Student: The target is adenosine 5'-phosphosulfate reductase from Planctomycetota: MARLTLADLADLNAQFEHSDPRDLIRWAKDLFGDRLAALSSMQKTGCAVCHMLSTLDLDIPVLFVDTGVLFPETYAHRDLIAEEYGLTIRTLTPELTMEEQTNQLGVLYLTPEGQAECCRMRKSDPLLAVADQYDAMISSLRRSDGGPRGRTPVLSPDPETNTLRINPLVTMADEELAAYLKDNAIPTNPLHEQGYATIGCNRCTTPVLPGEPKRAGRWRHLGPWSQYCGINPTDMMPPEQLSVDLPEDLIDRVLGRATDFVI

The starting minibinder is: QKHPLSLLQKEIDQAEEYIAGDEKILADFIAKVKADADSSSDDTKATTATLIRQFKKLIAILKEGLEIIKQQYVDSAQ

The predicted pose of the binder on its target:
């Protein structure tokens, strides 16, 4: 085991800044094999990644975190995408039901401190329970999501899961995403047509009102500074603190030290 | 076994403040919709009604959570 830092990835991130997302996904599969998964909440960006996976036919599973309190439309959309694109979806669930959590710890989603613990228990912990099965995870994060995501690199170490996060859509503008969804007839969650710019748990998500930013409907009762959960490394810590521990030979392959440099 | 009464009271106070904030946001939006009603298309009215309905659903869920905390307070005080 050796340490790979964000600084170690600087040259590779510069090379990948304008790479085609499908080339990045294929690169990741070649390096990480069966220790690669994609993350999707079945929102627009995640469904764009799911479509890309289906066109590549690389047998990359999709991890879907079921908090137990998502919208019925979101569960239906997960099943539609899995069937339409022939994808293996691995649904990850919290150890406790929402009722059990509430009985043991109270109604956590009503306060900022409780909301962080609620998201940890219902989103982060189910992912952590399987994280040791993977060396890398593909996300659908984009810099246009705003806030701390404006600094998101293509490749980002995630110390919480001890995986390399790969962000193939990171430079994609809102207009490019919309065109990709339209040109490929990608089904989207019908709640998006009801004013939901982003979609999370049914306890913490409203539509956005006219003139509001995209994430104004997320944790609205907690204010704009609480609009992200801890599942994405760039949401929670400065980029310079990001590192992952991987086998030294794998780090050498990622950095191109022992193989060709055609990527 | 039970949350301390001081913690439960803090949680009640915070939840009441946050729910009131959401109620004010919705009330201001409803007032704006009423002020604009004569110039609004049927499609805008339908979209607006959907937004209000969904916003009210969240407030109702938050109020149900608040009642759970209040019941925990009553249970712990006995």

Tutor: All structures and binding effects here are computed predictions, with nothing measured.

Student: The first mutant has Leu58Ile and Ile61Met in the binder's second helix. Both original residues touch target Arg203, and Leu58 also meets target Thr206. What happens?

Tutor: It is predicted to bind more weakly than the start, which remains our reference, the best design so far. No reliable pose emerges, so contacts cannot explain the loss.

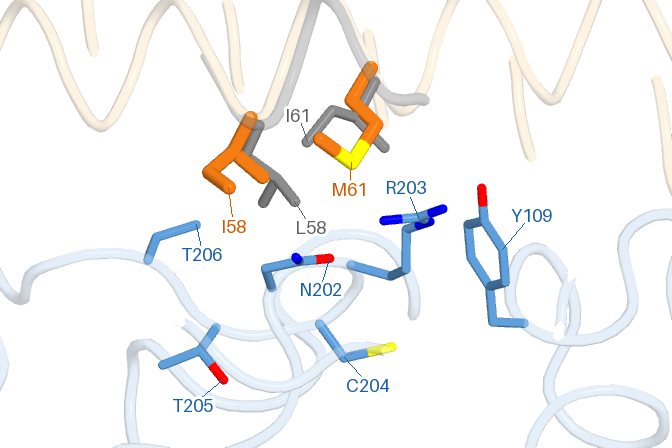
Leu58Ile and Ile61Met, with old side chains gray, new ones orange and target residues, including Arg203 and Thr206, blue. Each close-up shows one of several predicted models, with close polar atoms joined by dashes; a bond that most other predictions lack is treated as absent in the text.

Student: What about Ile61Glu with Ile68Lys? These second-helix isoleucines rest against target Arg203 and Val107, respectively.

Tutor: Predicted binding is far weaker, and the binder's placement is uncertain. Putting charges at two nonpolar contacts may be costly, though their effects cannot be separated.

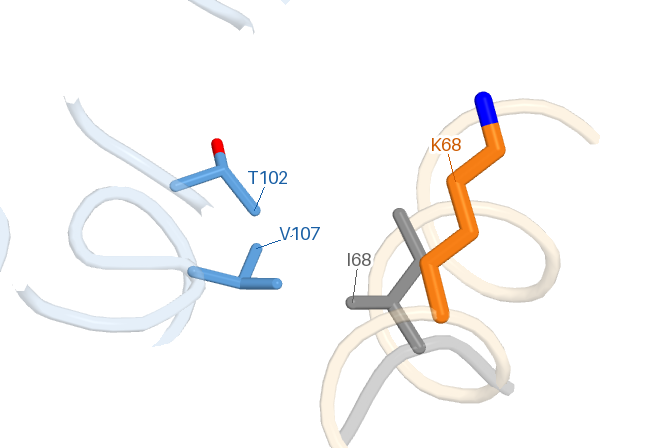
Ile68Lys laid onto the reference pose, near target Thr102 and Val107.

Student: In the same helix, Phe55 touches target Leu209 and Arg220, and Ile69 touches target Val107. How does Phe55Gln with Ile69Trp fare?

Tutor: This mutant is predicted to bind far more weakly, with no dependable pose. Losing the phenylalanine ring or crowding Val107 with tryptophan could each be responsible.

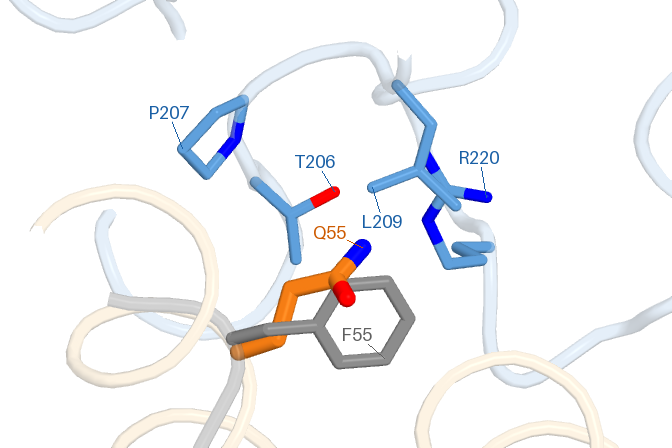
Phe55Gln beside target Pro207, Leu209 and Arg220.

Student: And Ala15Ser with Ile61Ala? Ala15, in the first helix, meets target Leu110, while Ile61 meets target Arg203.

Tutor: Much weaker binding is predicted. The geometry is unresolved, but both changes plausibly reduce nonpolar contact, one by adding a hydroxyl and the other by removing carbons.

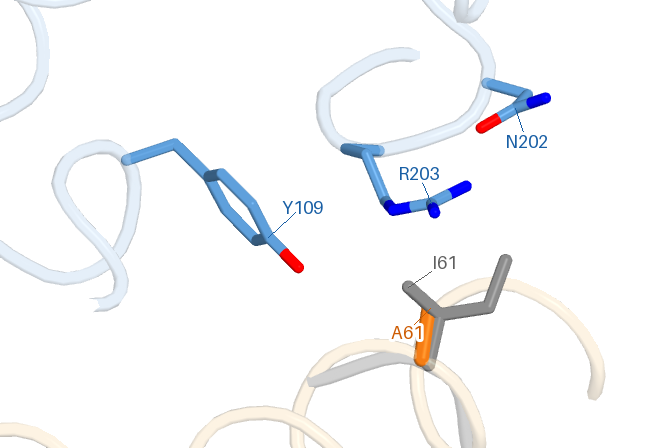
Ile61Ala near target Tyr109, Asn202 and Arg203.

Student: Next are Asp22Phe and Ile61Arg. First-helix Asp22 lies against target His221, and Ile61 against target Arg203.

Tutor: The pair is predicted to bind more weakly. Phe22 touches target Arg220 and His221, while Arg61 trades the Arg203 contact for target Asn202, hydrogen bonding to its backbone. Binder Ile25 loses target Arg220, so the gains may not repay the losses.

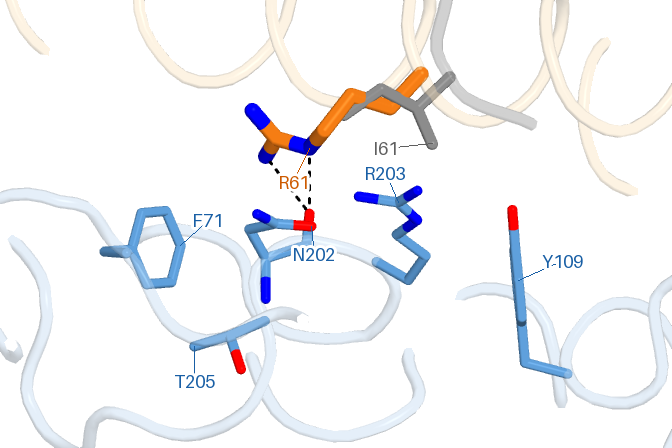
Ile61Arg with target Asn202, Arg203 and Thr205.

Student: Suppose Ala15Ser, at the contact with target Leu110, comes with Tyr18Arg. That first-helix tyrosine touches target Pro112, His221 and Leu222.

Tutor: It is predicted to bind about as tightly as the reference, which stays. The pose shifts, and Ser15 only grazes Leu110. Arg18 meets target Leu110 and His221, hydrogen bonding to the latter and to the target's Arg203 backbone. Binder Glu11 gains target Gly106 and Val107, but binder Gln14, Asp22 and Leu51 lose contacts, so the effects may cancel.

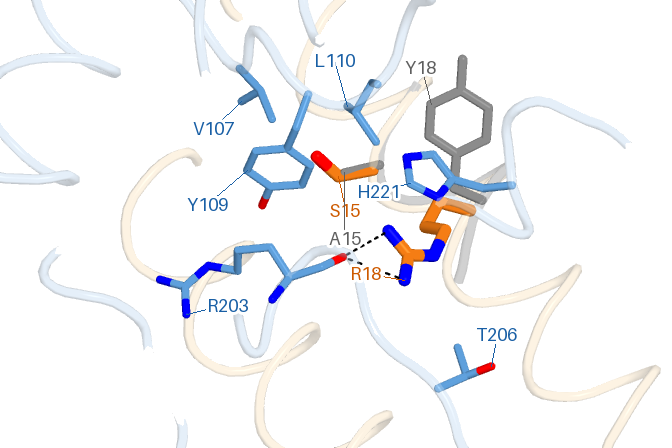
Tyr18Arg and Ala15Ser near target Leu110, Arg203 and His221, with the old binder laid onto the new pose.

Student: What does Leu62Lys do alone? This second-helix leucine sits against target Tyr109, Leu110 and His221.

Tutor: The mutant is predicted to bind more weakly and cannot be placed reliably. Lysine's charge may be hard to accommodate there, at least in this version of the binder.

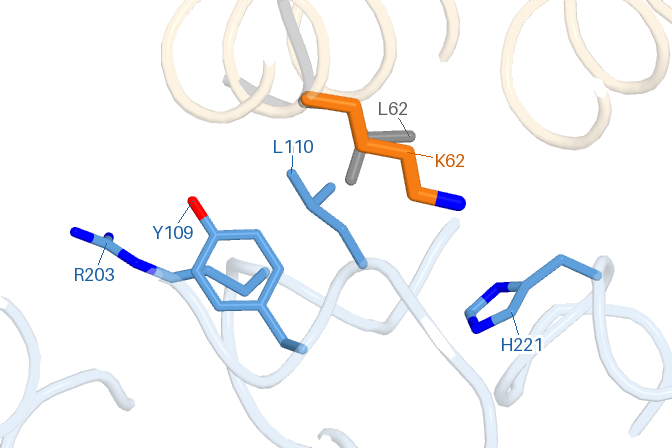
Leu62Lys among target Tyr109, Leu110 and His221.

Student: How about Tyr18Lys with Lys57Gln? Tyr18 touches target Pro112, His221 and Leu222, whereas second-helix Lys57 has no consistent partner.

Tutor: Predicted binding weakens sharply, leaving no trustworthy pose. Ring loss alone is an incomplete explanation, since the Arg18 mutant holds level. Lysine may not reproduce arginine's hydrogen bonds, or Lys57Gln may contribute.

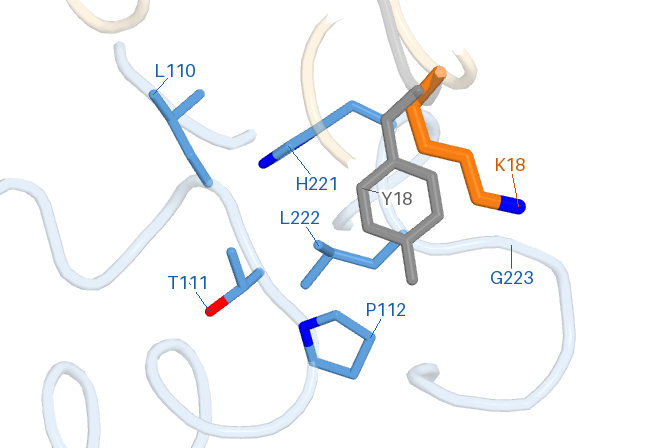
Tyr18Lys near target Pro112, His221 and Leu222.

Student: Take Ile61Val with Gly65Ala. Ile61 contacts target Arg203, and Gly65, a turn along, just brushes target Val107, Tyr109 and Leu110.

Tutor: This one is predicted to bind more weakly. Yet Val61 keeps Arg203, and Ala65 settles against the residues glycine only brushes. The contacts do not explain the result.

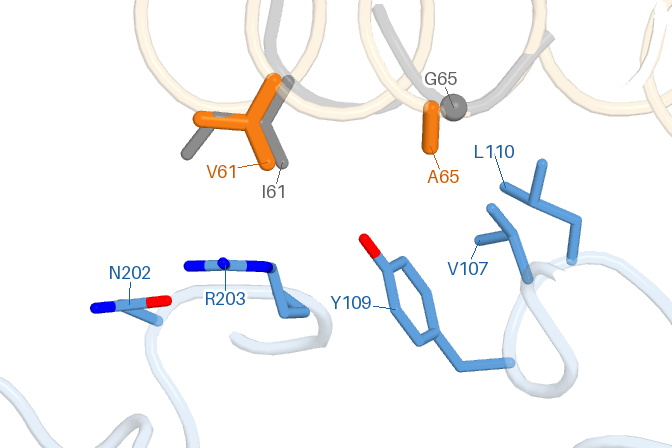
Gly65Ala and Ile61Val with target Val107, Tyr109, Leu110 and Arg203.

Student: What about Leu58Ser alone, replacing the leucine against target Arg203 and Thr206?

Tutor: It is predicted to bind more tightly and becomes the reference. Ser58 keeps Thr206 and hydrogen bonds to the backbone of target Thr205. A small hydroxyl group probably suits this stretch of loop, even though binder His3 loses its hydrogen bond to target Leu105 and binder Leu62 loses target Tyr109.

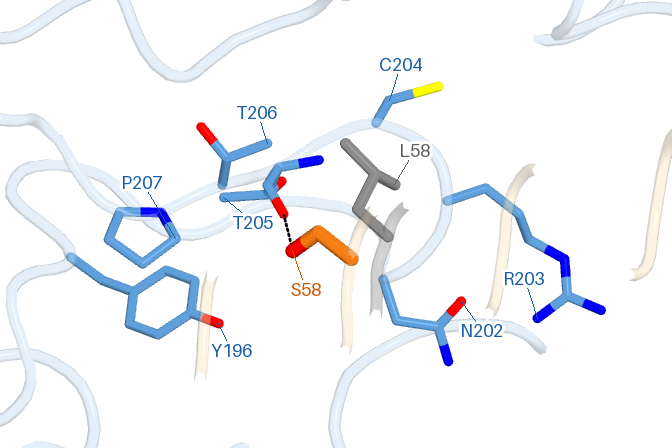
Leu58Ser beside target Arg203, Thr205 and Thr206.

Student: With Ser58 in place, Asp22 touches target Arg220 and His221, and Leu62 touches target Leu110 and His221. What follows from Asp22Gln and Leu62Gly?

Tutor: The prediction is weaker binding. Gln22 only skims target Thr206, and Gly62 has no lasting contact. Binder His3 gains target Gln104, but binder Ala15 loses target Leu110 and binder Tyr18 loses target Pro112 and Leu222. Glycine may leave a gap and loosen the helix, although Gln22 could also matter.

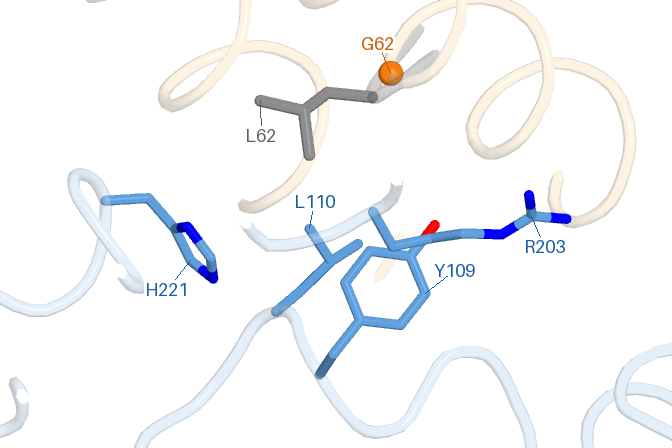
Leu62Gly near target Leu110 and His221.

Student: And Phe29Val? That first-helix ring lies on target Leu209 and Pro210.

Tutor: This single change is predicted to make binding far weaker. Val29 retains Leu209 but misses Pro210, and binder Ser58 loses target Thr206. Valine is probably too short to cover the patch.

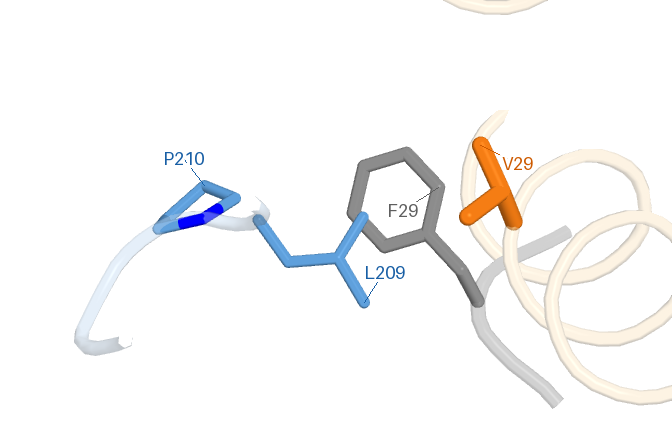
Phe29Val with target Leu209 and Pro210.

Student: Consider His3Phe with Tyr18Phe. His3, in the binder's opening loop, lightly touches target Leu105 and Gly106. Tyr18 now meets target Leu110, Pro112, His221 and Leu222.

Tutor: The mutant is predicted to bind more tightly, so both changes join the reference. Phe3 rests on target Gln104, Leu105 and Gly106, while Phe18 keeps the tyrosine's partners except Leu110. Fuller packing at position 3 may help, as may shedding the hydroxyl at 18, but neither is isolated.

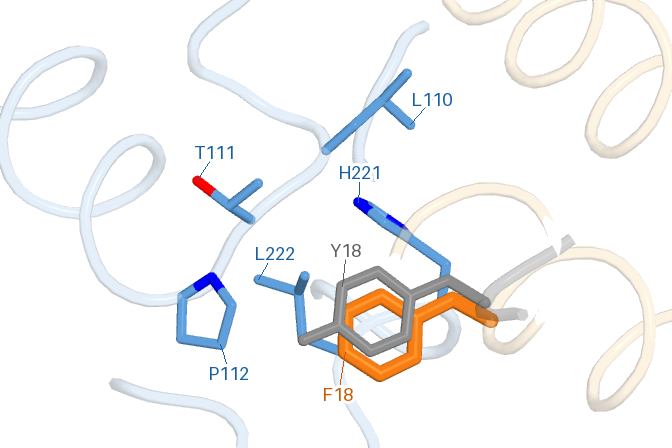
Tyr18Phe among target Pro112, His221 and Leu222.

Student: What if Phe18Tyr restores that hydroxyl, alongside Leu62Tyr? Phe18 touches target Pro112, His221 and Leu222, and Leu62 touches target Leu110 and His221.

Tutor: Binding is predicted to weaken, so the reference stands. Tyr18 loses Pro112, Tyr62 exchanges Leu110 for target Thr206, and binder Asp22 loses His221. A bulky ring at 62 might displace its neighbours, so the hydroxyl at 18 cannot be singled out.

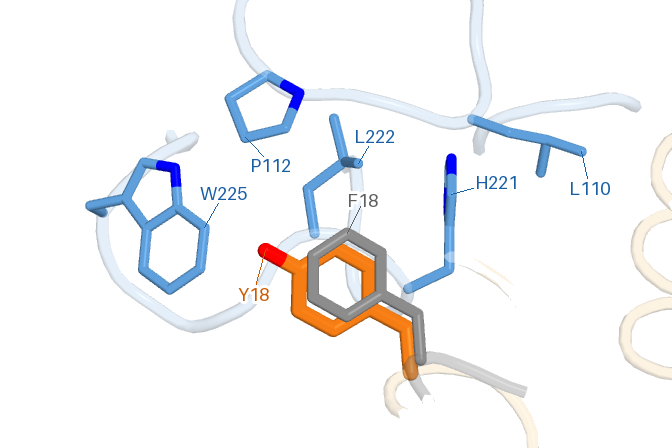
Phe18Tyr near target Pro112, His221 and Leu222.

Student: How does Glu11Arg with Leu62Lys compare? First-helix Glu11 contacts target Thr111, and Leu62 still contacts target Leu110 and His221.

Tutor: It is predicted to bind more tightly and takes over as the reference. Arg11 keeps Thr111 and hydrogen bonds to the backbone of target Leu105, while Lys62 retains only Leu110. Binder Gln14 gains Thr111, and binder Leu51 swaps target Gly195 for Leu209. Binder Phe18 and Asp22 lose target Leu222 and His221, respectively. Since Leu62Lys alone weakens the start's predicted binding, either Arg11 may outweigh its cost or the altered surroundings may accommodate lysine.

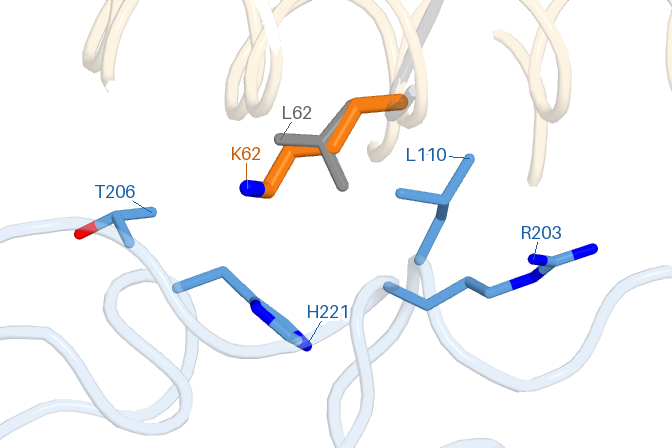
Leu62Lys with target Leu110, Arg203, Thr206 and His221.

Student: Which design is best overall?

Tutor: The one carrying His3Phe, Glu11Arg, Tyr18Phe, Leu58Ser and Leu62Lys: QKFPLSLLQKRIDQAEEFIAGDEKILADFIAKVKADADSSSDDTKATTATLIRQFKKSIAIKKEGLEIIKQQYVDSAQ

It is predicted to bind far more tightly than the start, with a confidently modelled interface.

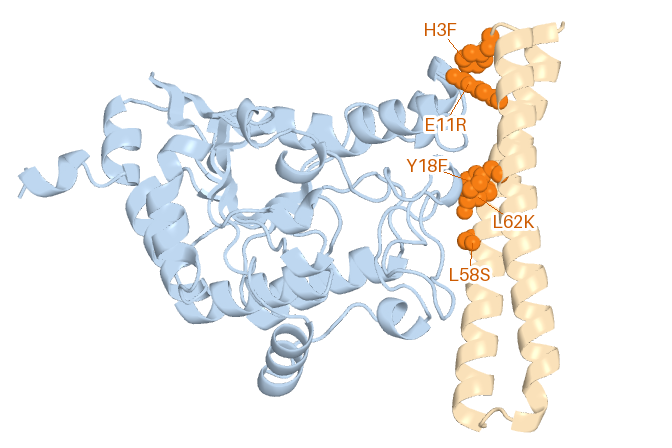
The whole final complex, with the target pale blue, the binder pale orange and side chains that differ from the start as orange spheres.

Student: So what does this target want from a binder?

Tutor: The clearest evidence comes from single changes. The predictions favor a large ring at binder position 29, covering target Leu209 and Pro210, and a small polar serine at 58 beside target Thr206, although its hydrogen bond is not evident in the final model.

With less certainty about individual credit, they favor phenylalanine at 3 against target Gln104 to Gly106, at 18 against target Leu110 and His221, and at 55 against target Pro207, Leu209 and Arg220. They also favor Arg11 reaching the target's Leu105 backbone, Ile61 on target Asn202 and Arg203, and Ile68 and Ile69 on target Val107. Binder Gln54 hydrogen bonds to target Gln194 and Tyr196, and binder Lys10 forms a salt bridge with target Glu113, but neither is varied.

The predictions argue against shrinking Phe29 and, from paired changes, against replacing Ile61, making 55 or 68 polar, or putting lysine at 18 or glycine or tyrosine at 62. Lysine at 62 is favored only in combination with other changes.